# Side-chain swaps in a minibinder against a pyrroline-5-carboxylate reductase family protein

The target was a pyrroline-5-carboxylate reductase family protein from Mycobacteriales, possibly a single domain of it.

Target sequence: MTRIAIIGGGKIGEALISGLLQAGHAIRDLVVAEQYQPRAEELIAEYSIRVSTIADAAEGADVIVVAVKPNDVESALTELAKVDLDGDLEQLIVS

Starting minibinder: SNERRRELERTAREIYRAFARFARENPGESRAPVVVARPPFFGGVEIVSPNGYTLIIFLRPPSQ

Here is the predicted structure of the unmutated complex.
Amino acid sequence: MTRIAIIGGGKIGEALISGLLQAGHAIRDLVVAEQYQPRAEELIAEYSIRVSTIADAAEGADVIVVAVKPNDVESALTELAKVDLDGDLEQLIVS
Amino acid sequence: SNERRRELERTAREIYRAFARFARENPGESRAPVVVARPPFFGGVEIVSPNGYTLIIFLRPPSQ
């Protein structure tokens, strides 16, 4: 099973949640990092998805996707850098 | 292993398809793509412009 951390619960993050569920991923294998509590509550109500901090979401994940607004990218990467990811992270780059 | 790598790549493609669908349905924003490369690599996801959204995917190697 593949555990997926979605950093950011905005419109992009929700589109990823929906798309991954339609692709057959179990909701228990997804976690979203969303700091704005009213938005987190909306996502929990809609999908029953786990919500956590960036660090907690990333710690157990096999795939980490950063889906935040451009202004928030640096902050999200800073929080991810705090995580002890006992191996190398590999960025998937499509050329 | 090659099987685990292919599984992660398939997951990344599913994420990309969901992102591409969102970008197609929300064409009113644009943003230059941001690419962050970290060794070791086995692929990547292009951050879609001109829709203004940023997507970066990291794949974690399997635990030993």

All structures were predicted, and every effect on binding was computed from them rather than measured.

## Pro39Leu and Phe42Tyr

Swapping Pro39Leu in a binder loop and Phe42Tyr in its second strand gave a far better predicted binder than the start. Neither new residue made steady contact, so the cause was unclear. Elsewhere, binder Leu55 reached target Ala67, and binder Arg60 gained a hydrogen bond to the backbone of target Ala58, suggesting an indirect effect. Both swaps were carried forward.

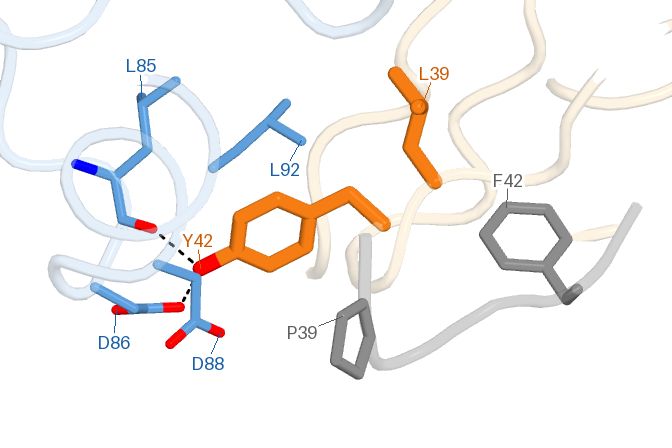
Pro39Leu and Phe42Tyr, with the old binder overlaid on the new pose, old side chains in gray, new ones in orange, and target Leu85, Asp86, Asp88 and Leu92 in blue. In every panel, a dashed line is a polar contact in that particular model; the discussion ignores those that don't recur across predictions.

## Phe58Ser and Arg60Asp

Phe58Ser and Arg60Asp, in the binder's third strand, were predicted to diminish binding sharply against the best design so far. The old residues had formed backbone hydrogen bonds with target Ile64 and Asp62, and the phenyl ring had rested against target Ile64, Leu77 and Leu89. These contacts vanished and the pose shifted. Serine probably left the hydrophobic patch uncovered, while aspartate may have repelled target Asp62.

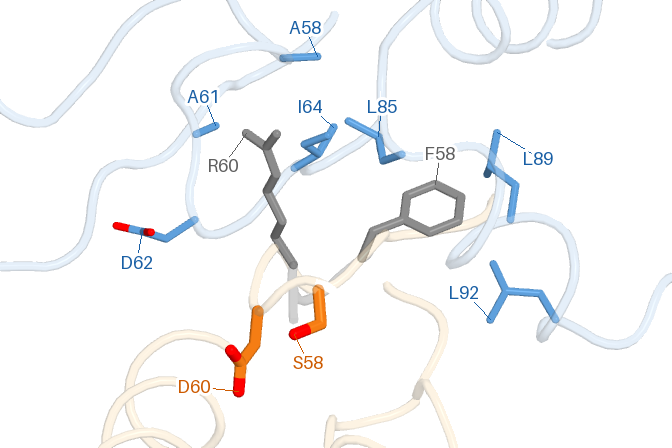
Phe58Ser and Arg60Asp, with target residues including Asp62, Ile64 and Leu89.

## Glu14Asp and Phe58Val

The mutant combining Glu14Asp in the binder's helix with Phe58Val was a poorer predicted binder. Aspartate preserved the hydrogen bond to target His25. Valine kept the backbone bond to target Ile64 but lost the ring's hydrophobic contacts, suggesting that strand pairing alone could not replace a large side chain.

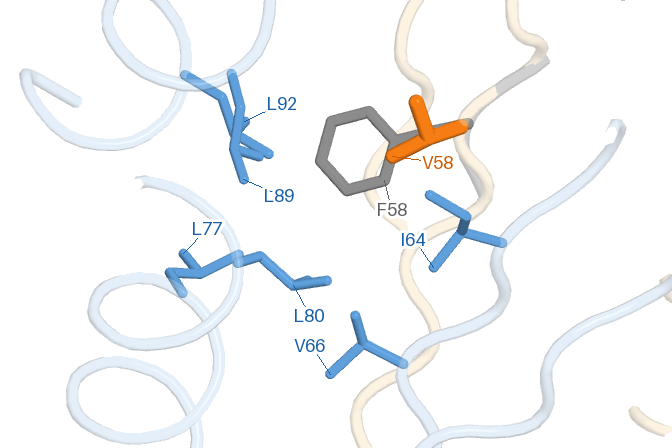
Phe58Val, with target residues including Ile64, Leu77 and Leu89.

## Phe41Trp and Ile57Arg

With Phe41Trp in a loop and Ile57Arg in the third strand, the design was expected to be a much weaker binder. Position 41 had no steady contact before or after. Binder Ile57 had grazed target Val63, Ile64 and Val65, whereas arginine found no lasting partner and the binder docked differently. A charge may have been unwelcome beside that nonpolar strand.

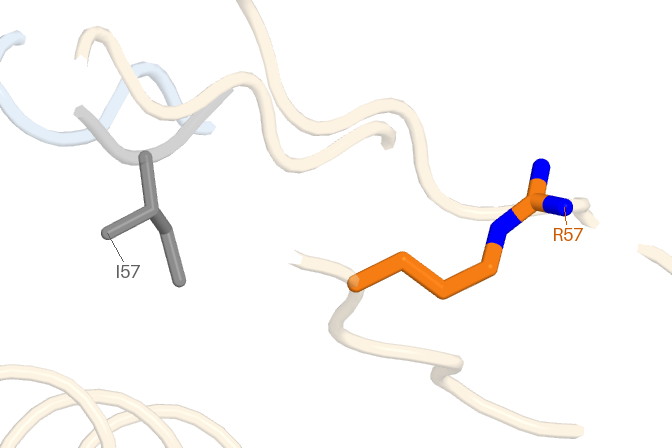
Ile57Arg, with the old binder overlaid on the new pose and no target residue near enough to draw.

## Ile56Asn and Ile57Ser

The neighboring swaps Ile56Asn and Ile57Ser were predicted to diminish binding. Binder Ile56 had paired with target Val66, but neither polar replacement held a contact. The pose shifted, and binder Val34 and Val36 formed backbone bonds with the target strand. Isoleucine is hydrophobic and favors strands, so these swaps plausibly made the third strand a less suitable partner.

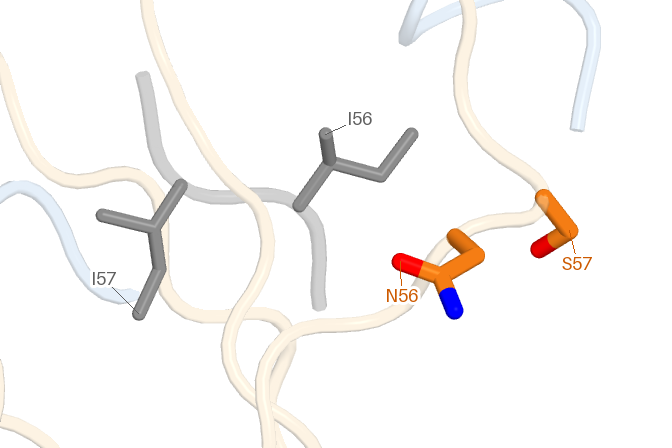
Ile56Asn and Ile57Ser, with the old binder overlaid on the new pose and no target residue in range.

## Ala18Gly and Leu55Phe

Ala18Gly in the helix and Leu55Phe in the third strand made a far poorer predicted binder. Alanine had touched target Leu16, and leucine target Val65 and Ala67. The mutant could not be placed reliably, leaving its contacts unknown. Glycine may have loosened the helix, or phenylalanine may have crowded the interface.

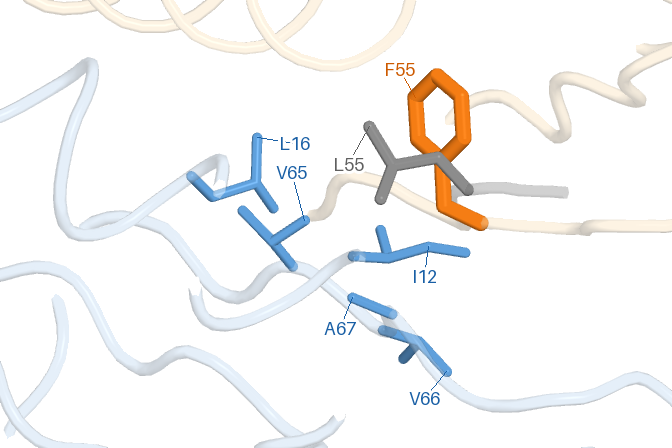
Leu55Phe, with target residues including Ile12, Leu16, Val65 and Ala67.

## Arg4Asn and Phe41Ala

Arg4Asn, early in the helix, and the loop swap Phe41Ala left predicted binding about the same. Asparagine gave up a salt bridge to target Asp62, and position 41 still lacked a steady partner. Neither the bridge nor the ring seemed essential, although opposing effects could have cancelled. The swaps were not kept.

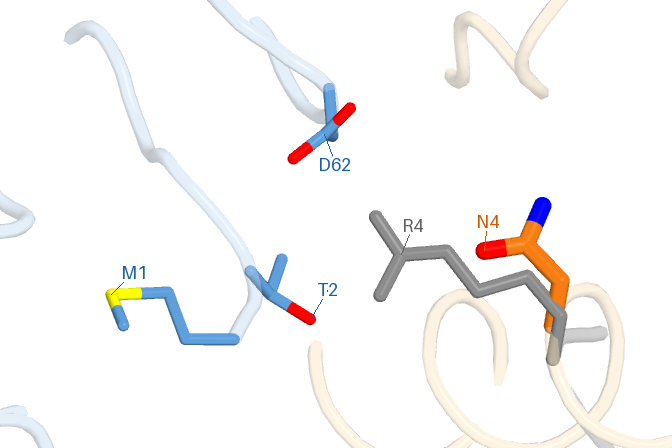
Arg4Asn, with target Met1, Thr2 and Asp62.

## Ile15His and Ile56Leu

Pairing Ile15His in the helix with Ile56Leu in the third strand was predicted to diminish binding greatly. Binder Ile15 had nestled among target Leu16, Leu20 and Val65, while binder Ile56 paired with target Val66. No trustworthy arrangement emerged for the mutant. Polar histidine in that greasy patch was a likely problem, though leucine's different shape could also have mattered.

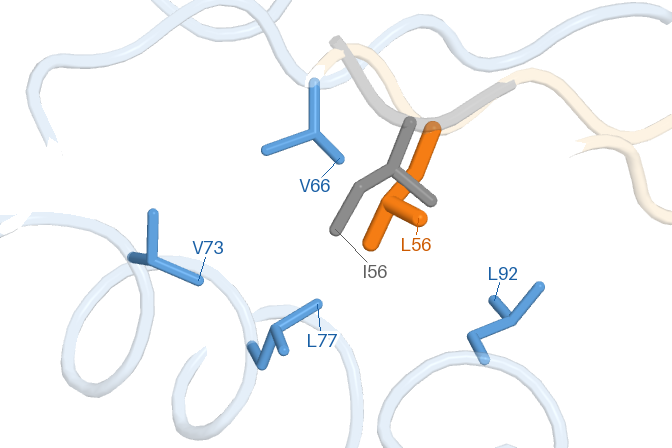
Ile56Leu, with target Val66, Val73, Leu77 and Leu92.

## Leu8Thr and Phe41Leu

The mutant carrying Leu8Thr in the helix and Phe41Leu in the loop was expected to be a weaker binder. Binder Leu8 had only brushed target Thr2, Asp62 and Val63. Threonine settled against target Val63, but binder Glu7 lost its hydrogen bond to target Thr2, and position 41 remained unengaged. Threonine's branching near the backbone suits helices poorly, which may have contributed.

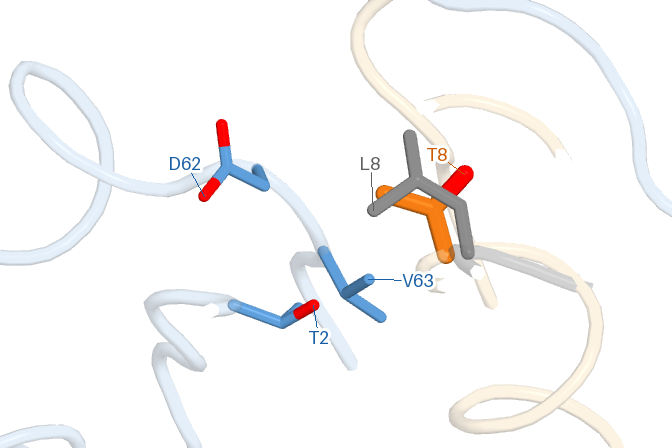
Leu8Thr, with target Thr2, Asp62 and Val63.

## Phe22Tyr and Phe41Tyr

Adding hydroxyl groups through Phe22Tyr in the helix and Phe41Tyr in the loop produced a poorer predicted binder. Like phenylalanine, binder Tyr22 lay against target Lys11, Ile12 and Ala15, while binder Tyr41 made no steady contact. The contacts did not explain the decline.

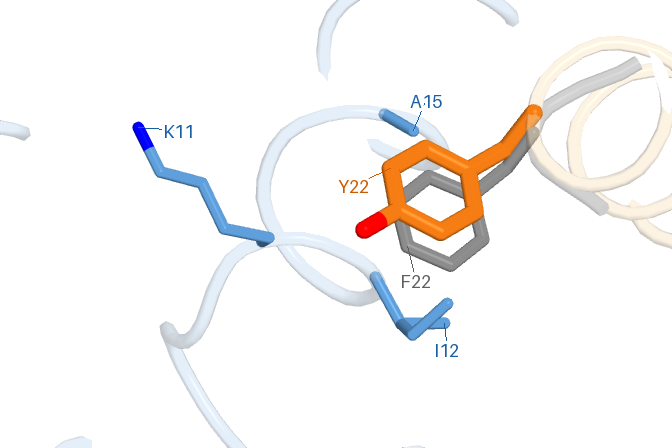
Phe22Tyr, with target Lys11, Ile12 and Ala15.

## Ala18Arg and Arg60Tyr

Ala18Arg in the helix and Arg60Tyr in the third strand gave a much poorer predicted binder. It had no dependable placement on the target. Arginine may have been too large and polar for alanine's spot beside target Leu16, and tyrosine may have failed to replace binder Arg60's hydrogen bonds to the backbone of target Ala58 and Glu59.

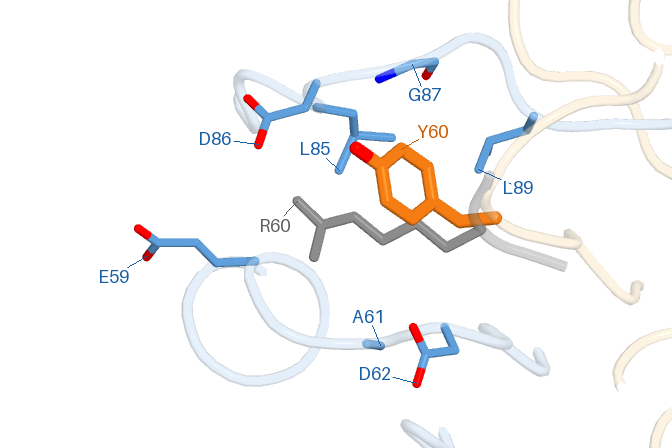
Arg60Tyr, with target residues including Glu59, Asp62 and Leu85.

## Leu55Val and Pro61Asp

Leu55Val in the third strand and Pro61Asp in the following loop were predicted to boost binding. Valine retained leucine's contacts with target Val65 and Ala67, and position 61 had no steady partner either way. Valine's preference for strands may have helped, but no new contact accounted for the gain. This became the best design so far.

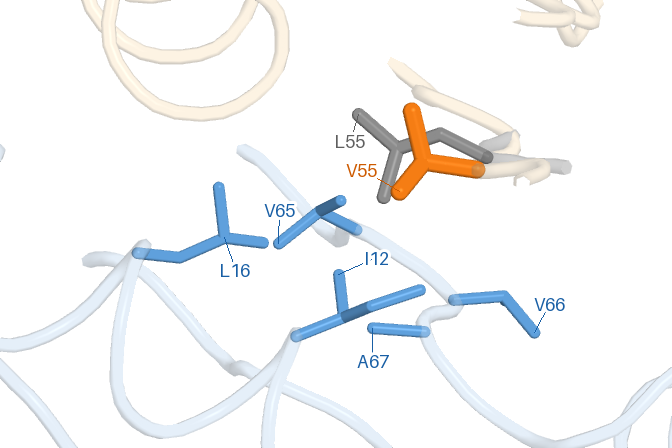
Leu55Val, with target residues including Ile12, Val65 and Ala67.

## Thr11Ile and Gly43Ser

With Thr11Ile in the helix and Gly43Ser in the second strand, the mutant was expected to be a stronger binder. Isoleucine stayed against target Thr2 and Ile4 and exchanged target Val63 for His25, perhaps suiting this largely nonpolar surface better. Serine, like glycine, made no lasting contact.

The pose also shifted, bringing binder Val35 and Ala37 onto target Val73 and Leu77, while binder Arg60 lost its bonds to target Ala58 and Glu59. Neither swap could be credited alone, and both were carried forward.

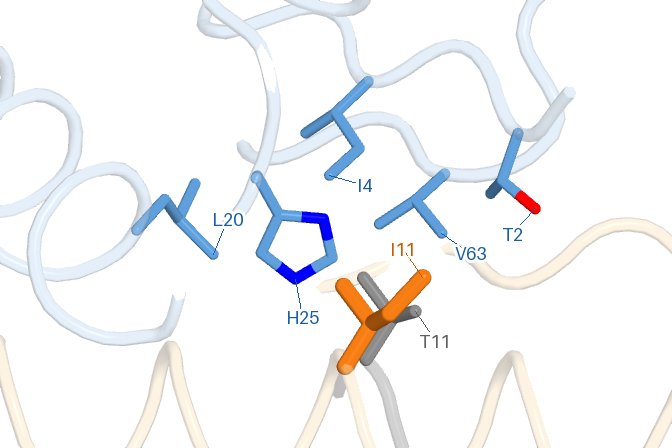
Thr11Ile, with target Thr2, Ile4, Leu20, His25 and Val63.

## Phe22Trp and Ser63Pro

Phe22Trp in the helix and Ser63Pro in the tail yielded a poorer predicted binder than the best design so far. Tryptophan kept the contacts with target Lys11, Ile12 and Ala15, and position 63 stayed unengaged. Binder Ile56 lost its packing against target Val66, possibly because the larger ring nudged the fit.

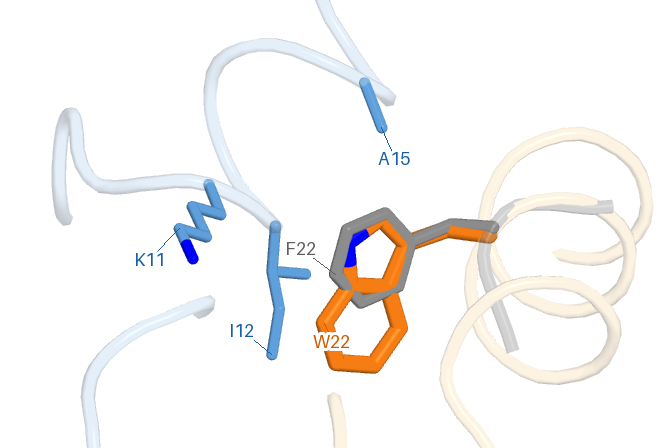
Phe22Trp, with target Lys11, Ile12 and Ala15.

## Ala23Leu and Glu46Thr

Together, Ala23Leu in the helix and Glu46Thr in the second strand were predicted to diminish binding. Neither position steadily touched the target before or after. Binder Val55 lost contact with target Ala67, hinting at an indirect effect of uncertain origin.

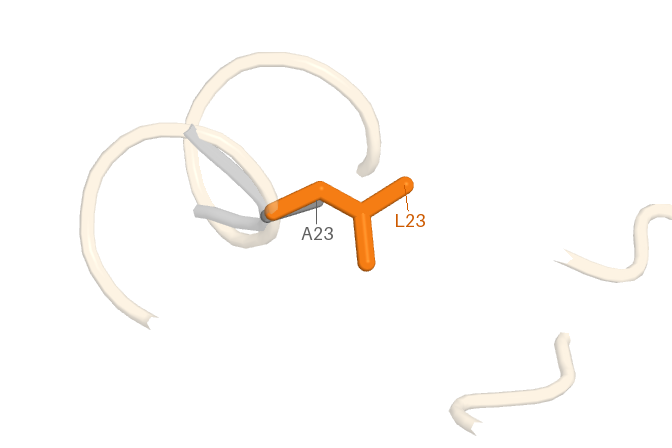
Ala23Leu, with no target residue near enough to draw.

## Leu8Val and Ala37Val

The mutant with Leu8Val in the helix and Ala37Val in the first strand was expected to be a far weaker binder. Binder Val8 met target Val63 more firmly than leucine had, and position 37 still touched target Leu77. However, binder Arg4 and Phe19 lost contacts with target Thr2 and Ile12, respectively. As with threonine, branching near the backbone at position 8 may have disturbed the helix, though added bulk at 37 could also have contributed.

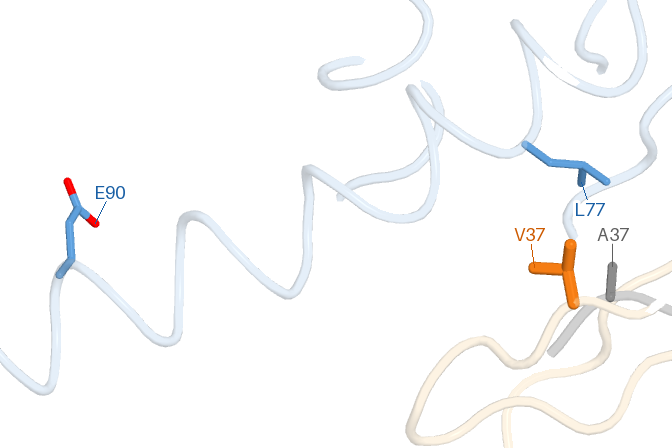
Ala37Val, with target Leu77 and Glu90.

## Tyr53Asn and Val55Leu

Tyr53Asn and Val55Leu, both in the third strand, made a far poorer predicted binder. Asparagine lost tyrosine's contact with target Ile12, while leucine kept target Ala67 and regained target Val65. Since earlier designs had accommodated leucine, the missing ring seemed the likelier main cause.

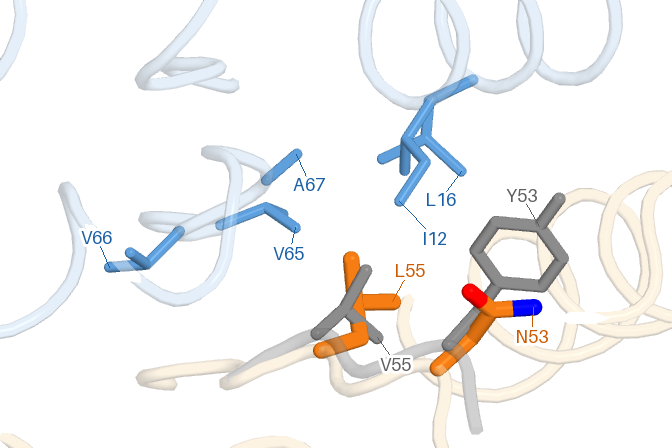
Tyr53Asn and Val55Leu, with target residues including Ile12, Val65 and Ala67.

## What this target wants from a binder

The best design overall carried Thr11Ile, Pro39Leu, Phe42Tyr, Gly43Ser, Leu55Val and Pro61Asp. It was a far better predicted binder than the start, with a confidently modelled interface.

Final sequence: SNERRRELERIAREIYRAFARFARENPGESRAPVVVARLPFYSGVEIVSPNGYTVIIFLRDPSQ

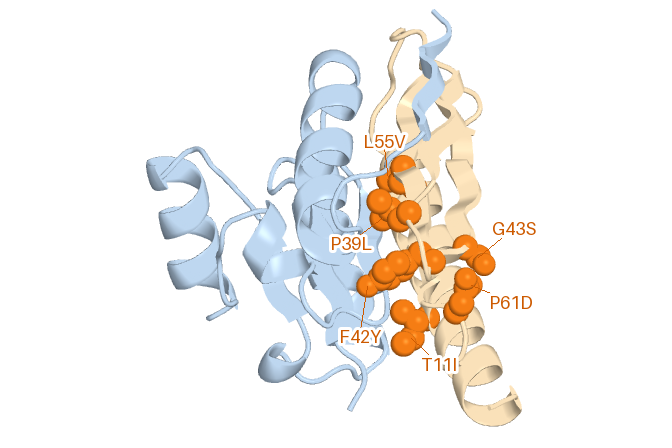
The final complex, with the target in pale blue, the binder in pale orange and changed side chains as orange spheres.

The predictions favored a binder strand whose Ile56, Phe58 and Arg60 formed backbone hydrogen bonds with target Val66, Ile64 and Asp62. The preferred strand had branched hydrophobic residues at 55 to 57 and a large nonpolar ring at 58. In the final model, binder Val35, Ala37 and Leu39 also covered target Val73, Leu77 and Leu80, and binder Tyr42 hydrogen-bonded to the backbone of target Ala61.

On the binder's helix, the predictions favored isoleucines at 11 and 15 against target Ile4, Leu16 and Leu20, leucine at 8, a small alanine at 18, and an acidic residue at 14 facing target His25. Binder Phe19, Phe22 and Tyr53 gathered aromatic rings around target Ile12.

Because swaps came in pairs, the cautions remained inferences. The predictions argued against polar residues at binder positions 15, 56 and 57, losing the rings at 53 or 58, enlarging those at 22 or adding one at 55, replacing Ala18 or Arg60, and putting threonine or valine at 8.